A binder for this site on the MmcQ/YjbR family DNA-binding protein of Lacibacter luteus has to cover exposed hydrophobic side chains while accommodating the acidic and basic residues among and around them. The starting design is a 64-residue minibinder that presents two helices to this largely helical surface.

Target sequence: MISNKDFCAMLLSFAEVKEEPHFDKRSFRVKKKIVATLDELNQTACVKLTATEQSVYCLIDETIIKAVPNKWGLQGWTFIYLKKIKKNLLYDVIVSSYCSVAPRSLAQQYLK

Starting binder: MESEEERRRRRRRDRKIKKVLKDLLREFKEQLARSSDGEDREELRRLINMLKRLIRYLDEEIKQ

The two are predicted to dock like this:
């Protein structure tokens, strides 16, 4: 289980990530591009992944990682259920999202 | 709290997923060996690294 506080701390630990409001949710962005959003009430994060990444992560456990069910899901937006996910898997998902939207110069430090 | 039977079912499921990820890893490594486009190669490297991390994650889950 990942608390809202621990989720935010993880996101802010990534290079040049800044928090901004996004409607009724919190968003975490690098160079204005969204890495993740947080719905505090439902303890659900939303991240953008490539289609291939989304498919692979959803295979792990669709009760924890699941594509958004509408057109946004088809574009790679993916729900993460913070009550169920373990910290190391969450970190891997955030690395994937961050590296998909951040400039290469920033993303390179997370590529191993 | 996870029962012994729940643990066995989880481990069996995780092993099946791990096999799928290993097959994908092999396929992407083969695609990387054949690719000459710089952007395709970079994407394949990211996918290969992601699969390696997820296989390690599943290995740890199976141990528990």
């Amino acid at each position: 289980m990942i608390s809202n506080k621990d989720f935010c701390a993880m996101l802010l630990s990534f290079a040049e990530v800044k928090e901004e409001p996004h409607f009724d949710k919190r968003s975490f962005r690098v160079k204005k591009k969204i890495v993740a959003t947080l719905d505090e009430l439902n303890q659900t994060a939303c991240v953008k992944l490539t289609a291939t990444e989304q498919s692979v992560y959803c295979l792990i456990d669709e009760t924890i990682i699941k594509a958004v069910p509408n057109k946004w899901g088809l574009q790679g937006w993916t729900f993460i259920y913070l009550k169920k996910i373990k910290k190391n898997l969450l970190y891997d998902v955030i690395v994937s999202s961050y590296c998909s939207v951040a400039p290469r110069s920033l993303a390179q430090q997370y590529l191993k | 709290m996870e029962s012994e039977e729940e643990r066995r079912r989880r481990r069996r499921r995780d092993r099946k997923i791990k096999k799928v990820l290993k097959d994908l890893l092999r396929e992407f490594k083969e695609q990387l060996a054949r690719s000459s486009d710089g952007e395709d190669r970079e994407e394949l490297r990211r996918l290969i690294n992601m699969l390696k991390r997820l296989i390690r994650y599943l290995d740890e889950e199976i141990k528990q």

Every effect described here comes from comparing modelled interfaces, so structures and outcomes alike are computed, not measured. Each mutant is built on the best design so far, the incumbent, and judged against it. Mutations are always in the binder.

The first mutant is E42→Q + R46→F + M50→V, all in helix 2. E42 forms a salt bridge with target R104, R46 rests on target L111, and M50 lies across target E53, V56 and Y57. The predicted effect is negative. F46 reaches target S96 and C99 as well as L111, but Q42 loses the bridge and V50 keeps only target Y57. The shorter valine probably leaves hydrophobic surface uncovered.

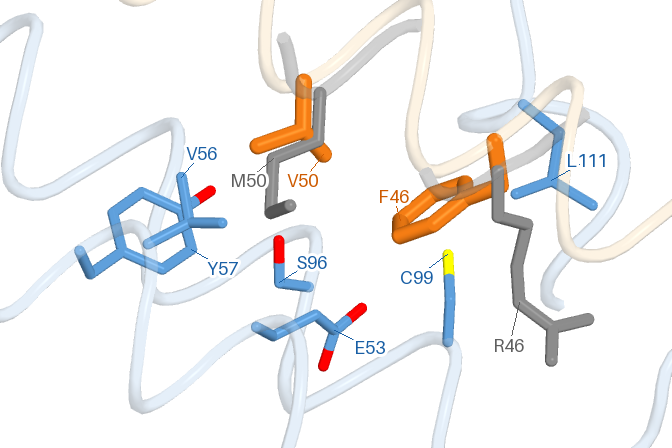
R46→F and M50→V near target E53, V56, Y57, S96, C99 and L111, with old side chains gray, new ones orange and target residues blue. Throughout, dashed lines are the polar contacts of just the one model drawn; the text follows the consensus of the predictions, so the two can differ.

In L47→I + L54→F + E61→Y, the leucines being replaced touch target T52 and Y57 respectively, and E61 pairs with target K86. The predicted effect is strongly negative. The model cannot place this binder reliably, leaving no new contacts to read. Crowding at 54 or the loss of the charge pair could contribute.

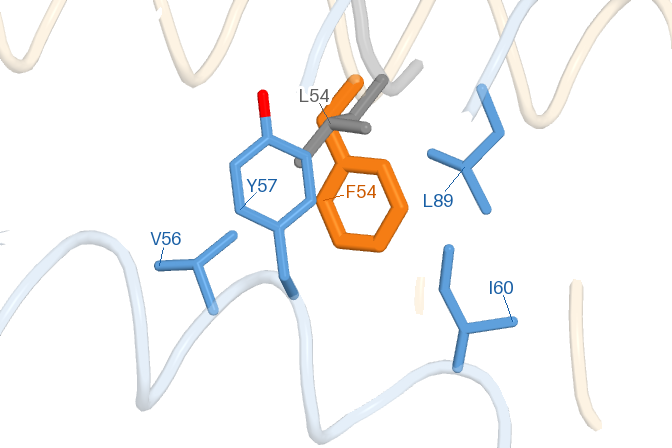
L54→F with target V56, Y57, I60 and L89.

L21→I + F28→S + Y57→S alters both helices. L21 grazes target V56 and I60, F28 sits on target T52, and binder Y57 covers target N88 and L89. A large negative effect is predicted, and no dependable binding mode emerges. Trading two aromatic rings for serines plausibly removes too much packing surface.

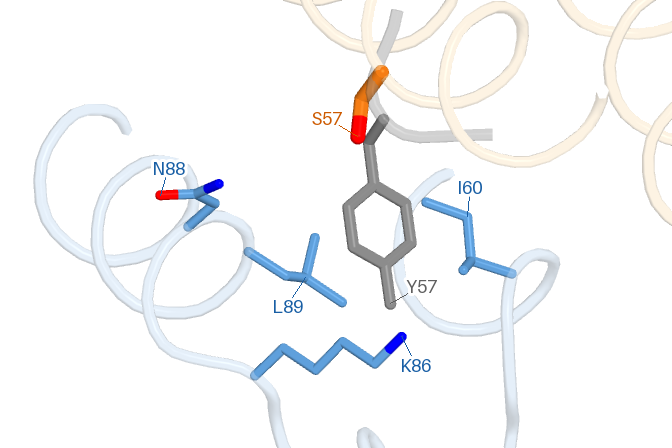
Binder Y57→S with target I60, K86, N88 and L89.

Next is N49→D + R53→S + L54→A. N49 only brushes target K112, R53 is salt-bridged to target D92, and L54 leans on target Y57. The predicted effect is strongly negative, with the binder's position left uncertain. Serine and alanine are presumably too small to replace the charge pair and the hydrophobic contact beside it.

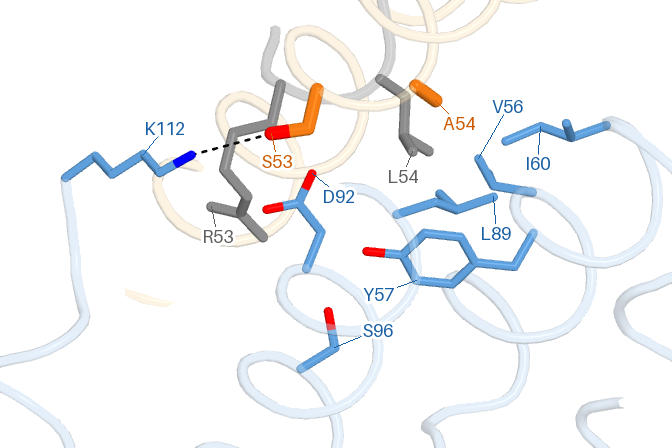
R53→S and L54→A amid target V56, Y57, I60, L89, D92, S96 and K112.

F28→R + R53→K + L54→Y changes the residues that meet target T52, D92 and Y57, respectively. The prediction is negative by a wide margin and yields no trustworthy complex. Lysine preserves the charge at 53, so charge there is not enough to rescue this combination. The ring at 54 or the arginine at 28 may fit poorly.

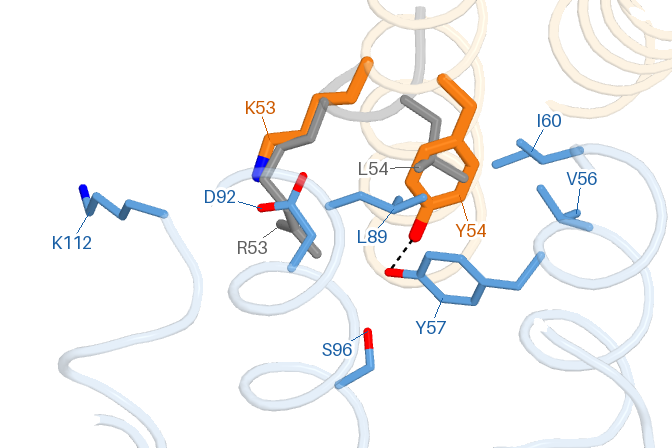
L54→Y and R53→K amid target V56, Y57, I60, L89, D92, S96 and K112.

In R13→H + R34→E + N49→F, R13 starts out hydrogen-bonded to the backbone of target I60, R34 has no persistent partner, and N49 skims target K112. The predicted effect is positive, and all three mutations enter the incumbent. H13 keeps the backbone bond, E34 stays clear of the target, and F49 settles on target L111, although binder L51 leaves target V56. Covering a leucine with a nonpolar ring is a likely benefit, but it is not tested alone.

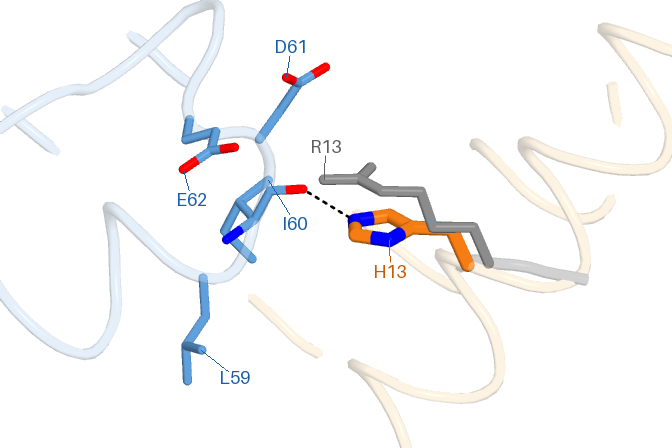
R13→H beside target L59, I60, D61 and E62.

R53→Y + Y57→R exchanges the arginine that pairs with target D92 and the tyrosine that lies on target N88 and L89. The predicted effect is heavily negative, and the model finds no convincing placement. The arrangement seems to matter, since the swap takes the cation away from an aspartate and puts one next to a leucine.

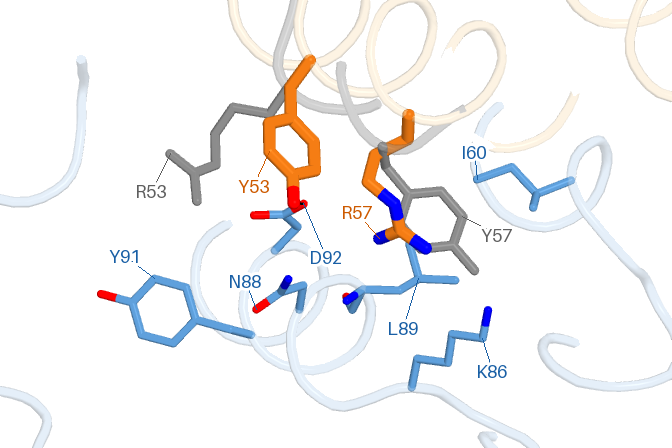
Binder Y57→R and R53→Y with target I60, K86, N88, L89, Y91 and D92.

I17→V + L21→F changes neighboring turns of helix 1, where I17 contacts target L59 and I60, and L21 hardly reaches target V56 and I60. A positive effect is predicted, and both mutations are carried forward. F21 now spans target V56, L59 and I60, while V17 keeps L59. Binder H13 adds a hydrogen bond to the backbone of target L59, and binder L54 takes over from L58 against target I60. The ring appears to fill a hydrophobic patch that leucine left partly open.

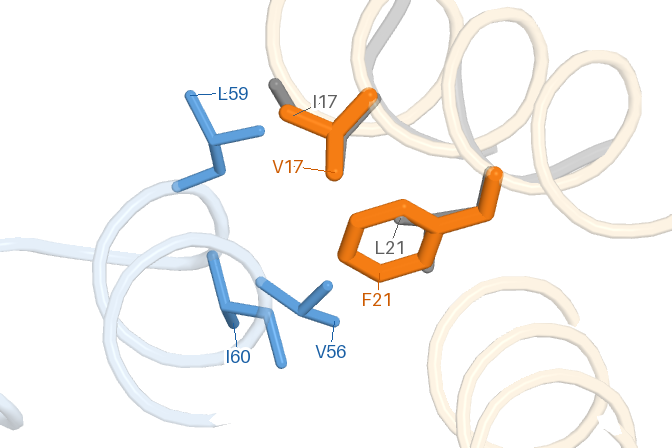
L21→F and I17→V against target V56, L59 and I60.

K29→Q + E42→D involves a lysine with no lasting target contact and the glutamate that both lies against and pairs with target R104. The predicted effect is neutral, so the incumbent stays. Q29 finds no partner, and D42 retains the salt bridge without the packing, which suggests that side-chain length at 42 is flexible.

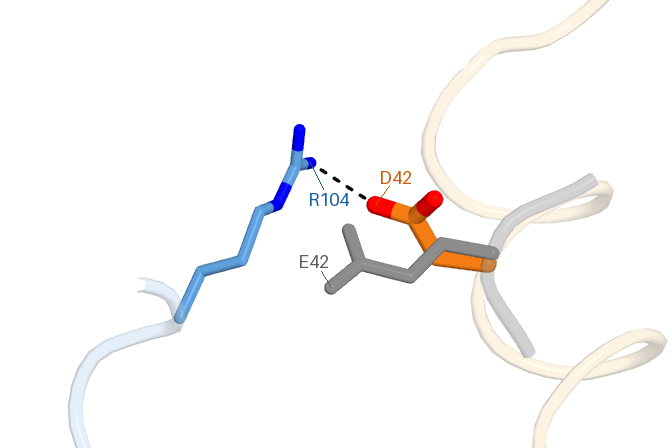
E42→D facing target R104.

In V20→A + F21→V + R46→I, V20 is at the edge of target L59, F21 covers target V56, L59 and I60, and R46 touches target L111. The predicted effect is strongly negative. I46 holds on to L111, but A20 loses touch and V21 merely grazes target V56. Binder M50 also abandons target E53, V56 and Y57 for D92. Losing the ring probably unsettles the hydrophobic center, though the other mutations may share the cost.

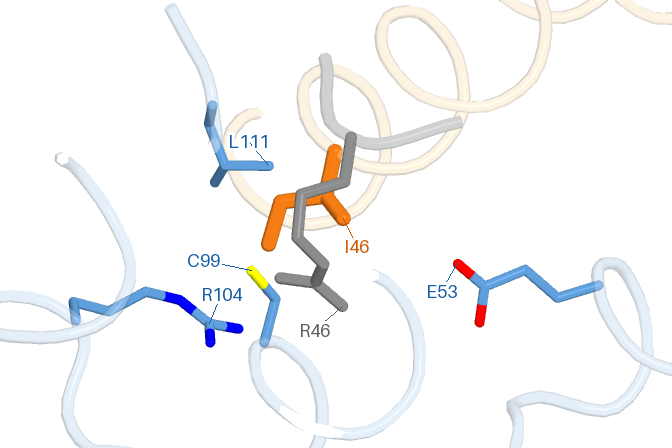
R46→I with target E53, C99, R104 and L111.

M1→G + D40→R + R45→E replaces the N-terminal residue and two in helix 2, none in steady contact with the target. The predicted effect is positive, and this mutant becomes the incumbent. The new residues make no steady contacts either, and binder Q64 loses its hydrogen bond to target K86. The contacts do not explain the gain.

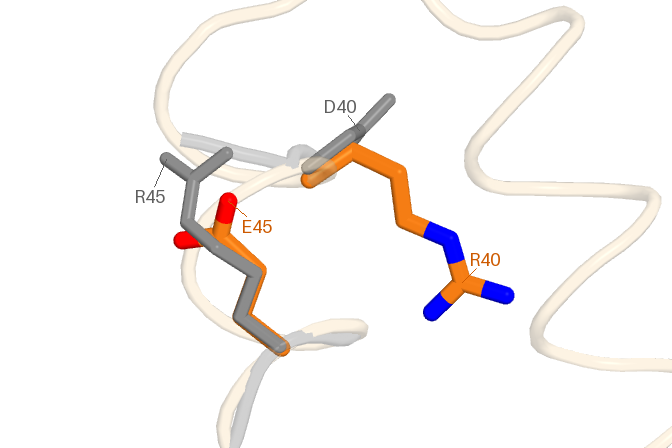
R45→E and D40→R, with no target residue near enough to be drawn.

V17→I + F21→W + F49→Y enlarges three interface residues. V17 touches target L59, F21 covers target V56, L59 and I60, and F49 now rests on target L111 and K112. Here the predicted effect is negative. I17 adds target I60, W21 keeps the same partners, and Y49 adds a hydrogen bond to the backbone of target Y110, while binder L54 loses target I60. Extra bulk on helix 1 may push helix 2 off that residue, so added contacts need not mean a better fit.

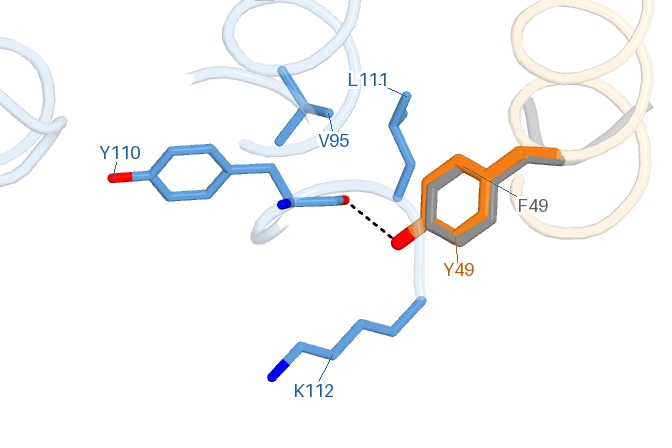
F49→Y near target V95, Y110, L111 and K112.

L24→N + R46→I + Y57→V affects a light contact with target V56, the contact with target L111, and the ring over target N88 and L89. The model predicts a large negative effect. The binder shifts: V57 keeps its partners, but I46 loses its own and N24 only brushes target L59. Binder H13 and V17 lose their contacts with that leucine, and binder R10 approaches the like-charged target K86. The smaller side chains may no longer hold the helices in place.

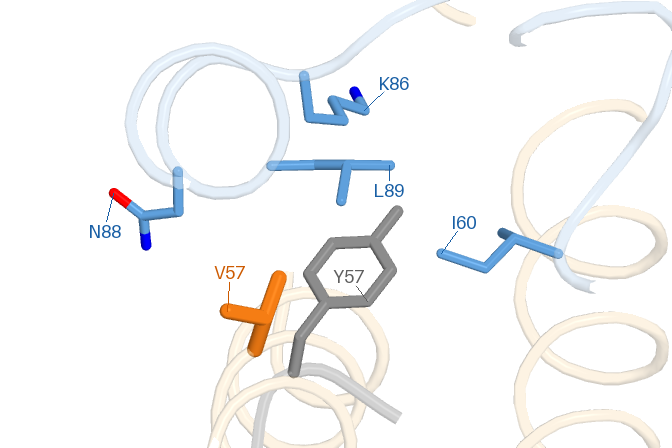
Binder Y57→V with target I60, K86, N88 and L89.

In F21→K + L24→Q + E61→D, the outgoing F21 lies on target V56, L59 and I60, L24 is just within reach of V56, and E61 bridges to target K86. The predicted effect is again strongly negative. K21 hydrogen-bonds to the backbone of target S55 and V56, Q24 bonds to S55, and D61 keeps the bridge. However, position 21 no longer covers target L59 and I60, and binder M50 loses target E53 and V56. Polar bonds seem a poor exchange for hydrophobic burial here.

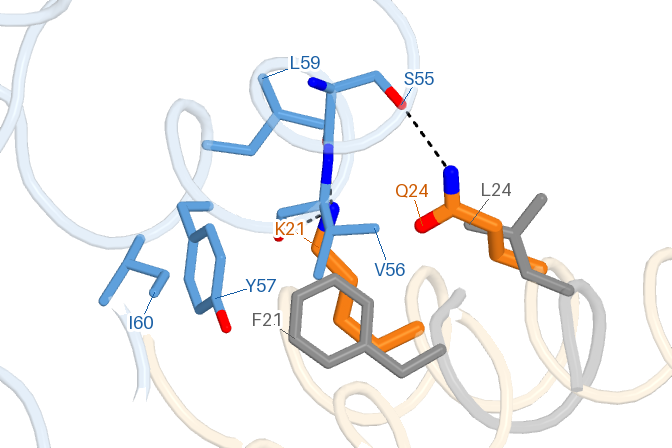
F21→K and L24→Q beside target S55, V56, Y57, L59 and I60.

V17→P + L24→M + F49→M replaces residues that touch target L59, graze target V56, and cover target L111 and K112, respectively. The predicted effect is negative and large. P17 still meets L59, and M24 and binder L51 pack against V56, but M49 keeps only L111 and binder H13 loses its bond to the L59 backbone. Proline cannot donate the helical hydrogen bond to residue 13, so it may distort helix 1.

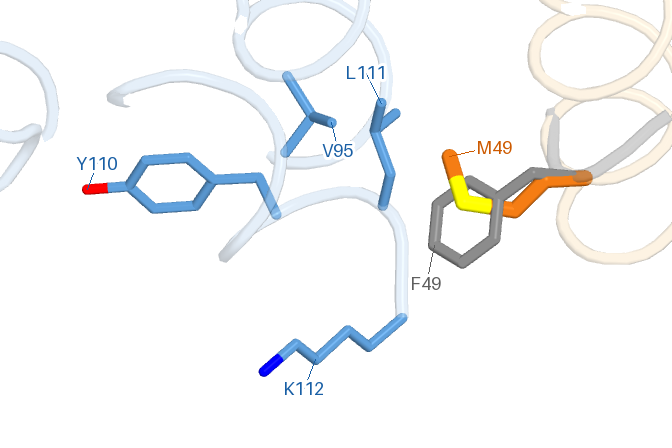
F49→M near target V95, Y110, L111 and K112.

In V17→I + E42→Y + L54→M, the original partners are target L59 for V17, R104 for E42, and Y57 and I60 for L54. The predicted effect is essentially nil, and the incumbent is retained. I17 stays on L59, Y42 trades the salt bridge for packing on target R104 and L111, and M54 extends to target L89 and D92. Binder R46 gains a salt bridge to target E53 and a bond to the backbone of target S96. These additions may offset the lost charge pair.

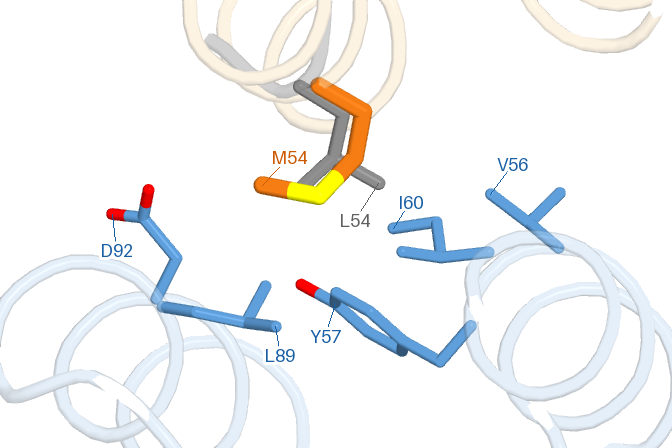
L54→M among target V56, Y57, I60, L89 and D92.

M50→F + R53→E changes the methionine over target E53, V56 and Y57 and the arginine paired with target D92. A negative effect is predicted. F50 turns toward target V95, S96 and L111, and binder E53 sits close to target D92. Repulsion between the acids and the vacated hydrophobic patch are both plausible causes.

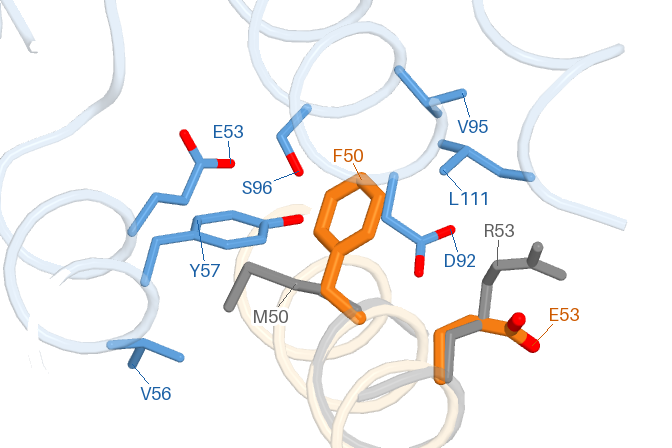
M50→F and R53→E with target E53, V56, Y57, D92, V95, S96 and L111.

The best design overall is the incumbent, carrying M1→G + R13→H + I17→V + L21→F + R34→E + D40→R + R45→E + N49→F. It is predicted to be far better than the start, with a confidently modelled interface.

Final binder: GESEEERRRRRRHDRKVKKVFKDLLREFKEQLAESSDGERREELERLIFMLKRLIRYLDEEIKQ

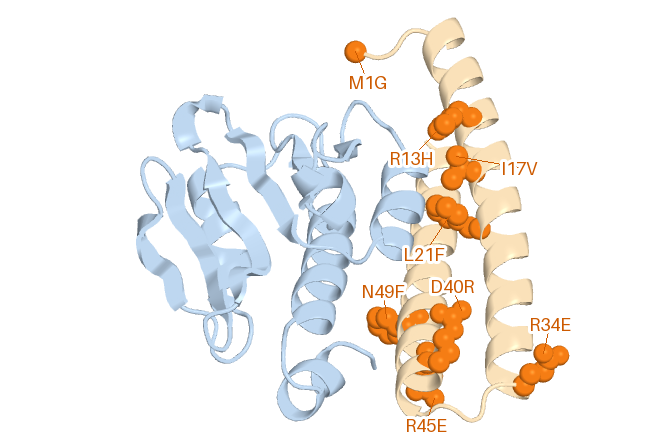
The final complex, with the target pale blue, the binder pale orange and side chains that differ from the start as orange spheres.

The predictions favor close hydrophobic coverage of target V56, Y57, L59 and I60, although every mutant combines changes, so individual preferences remain inferences. On the binder, this means phenylalanine at 21, valine or perhaps isoleucine at 17, methionine at 50, and leucine or methionine at 54. Toward the edges, they favor histidine at 13 bonding to the backbone of target L59 and I60, leucine at 47 on target T52, arginine at 46 and phenylalanine at 49 on target L111, and tyrosine at 57 over target N88 and L89.

Among the charge pairs, binder R53 with target D92 looks the most worth keeping, as every mutant that replaces it fares worse. An acid at 61 complements target K86, while position 42, facing target R104, appears to accept either acid or, alongside other changes, tyrosine. The predictions argue against small or charged residues at 21 and 57, alanine or aromatic rings at 54, valine or phenylalanine at 50, proline within helix 1, and an acid facing target D92.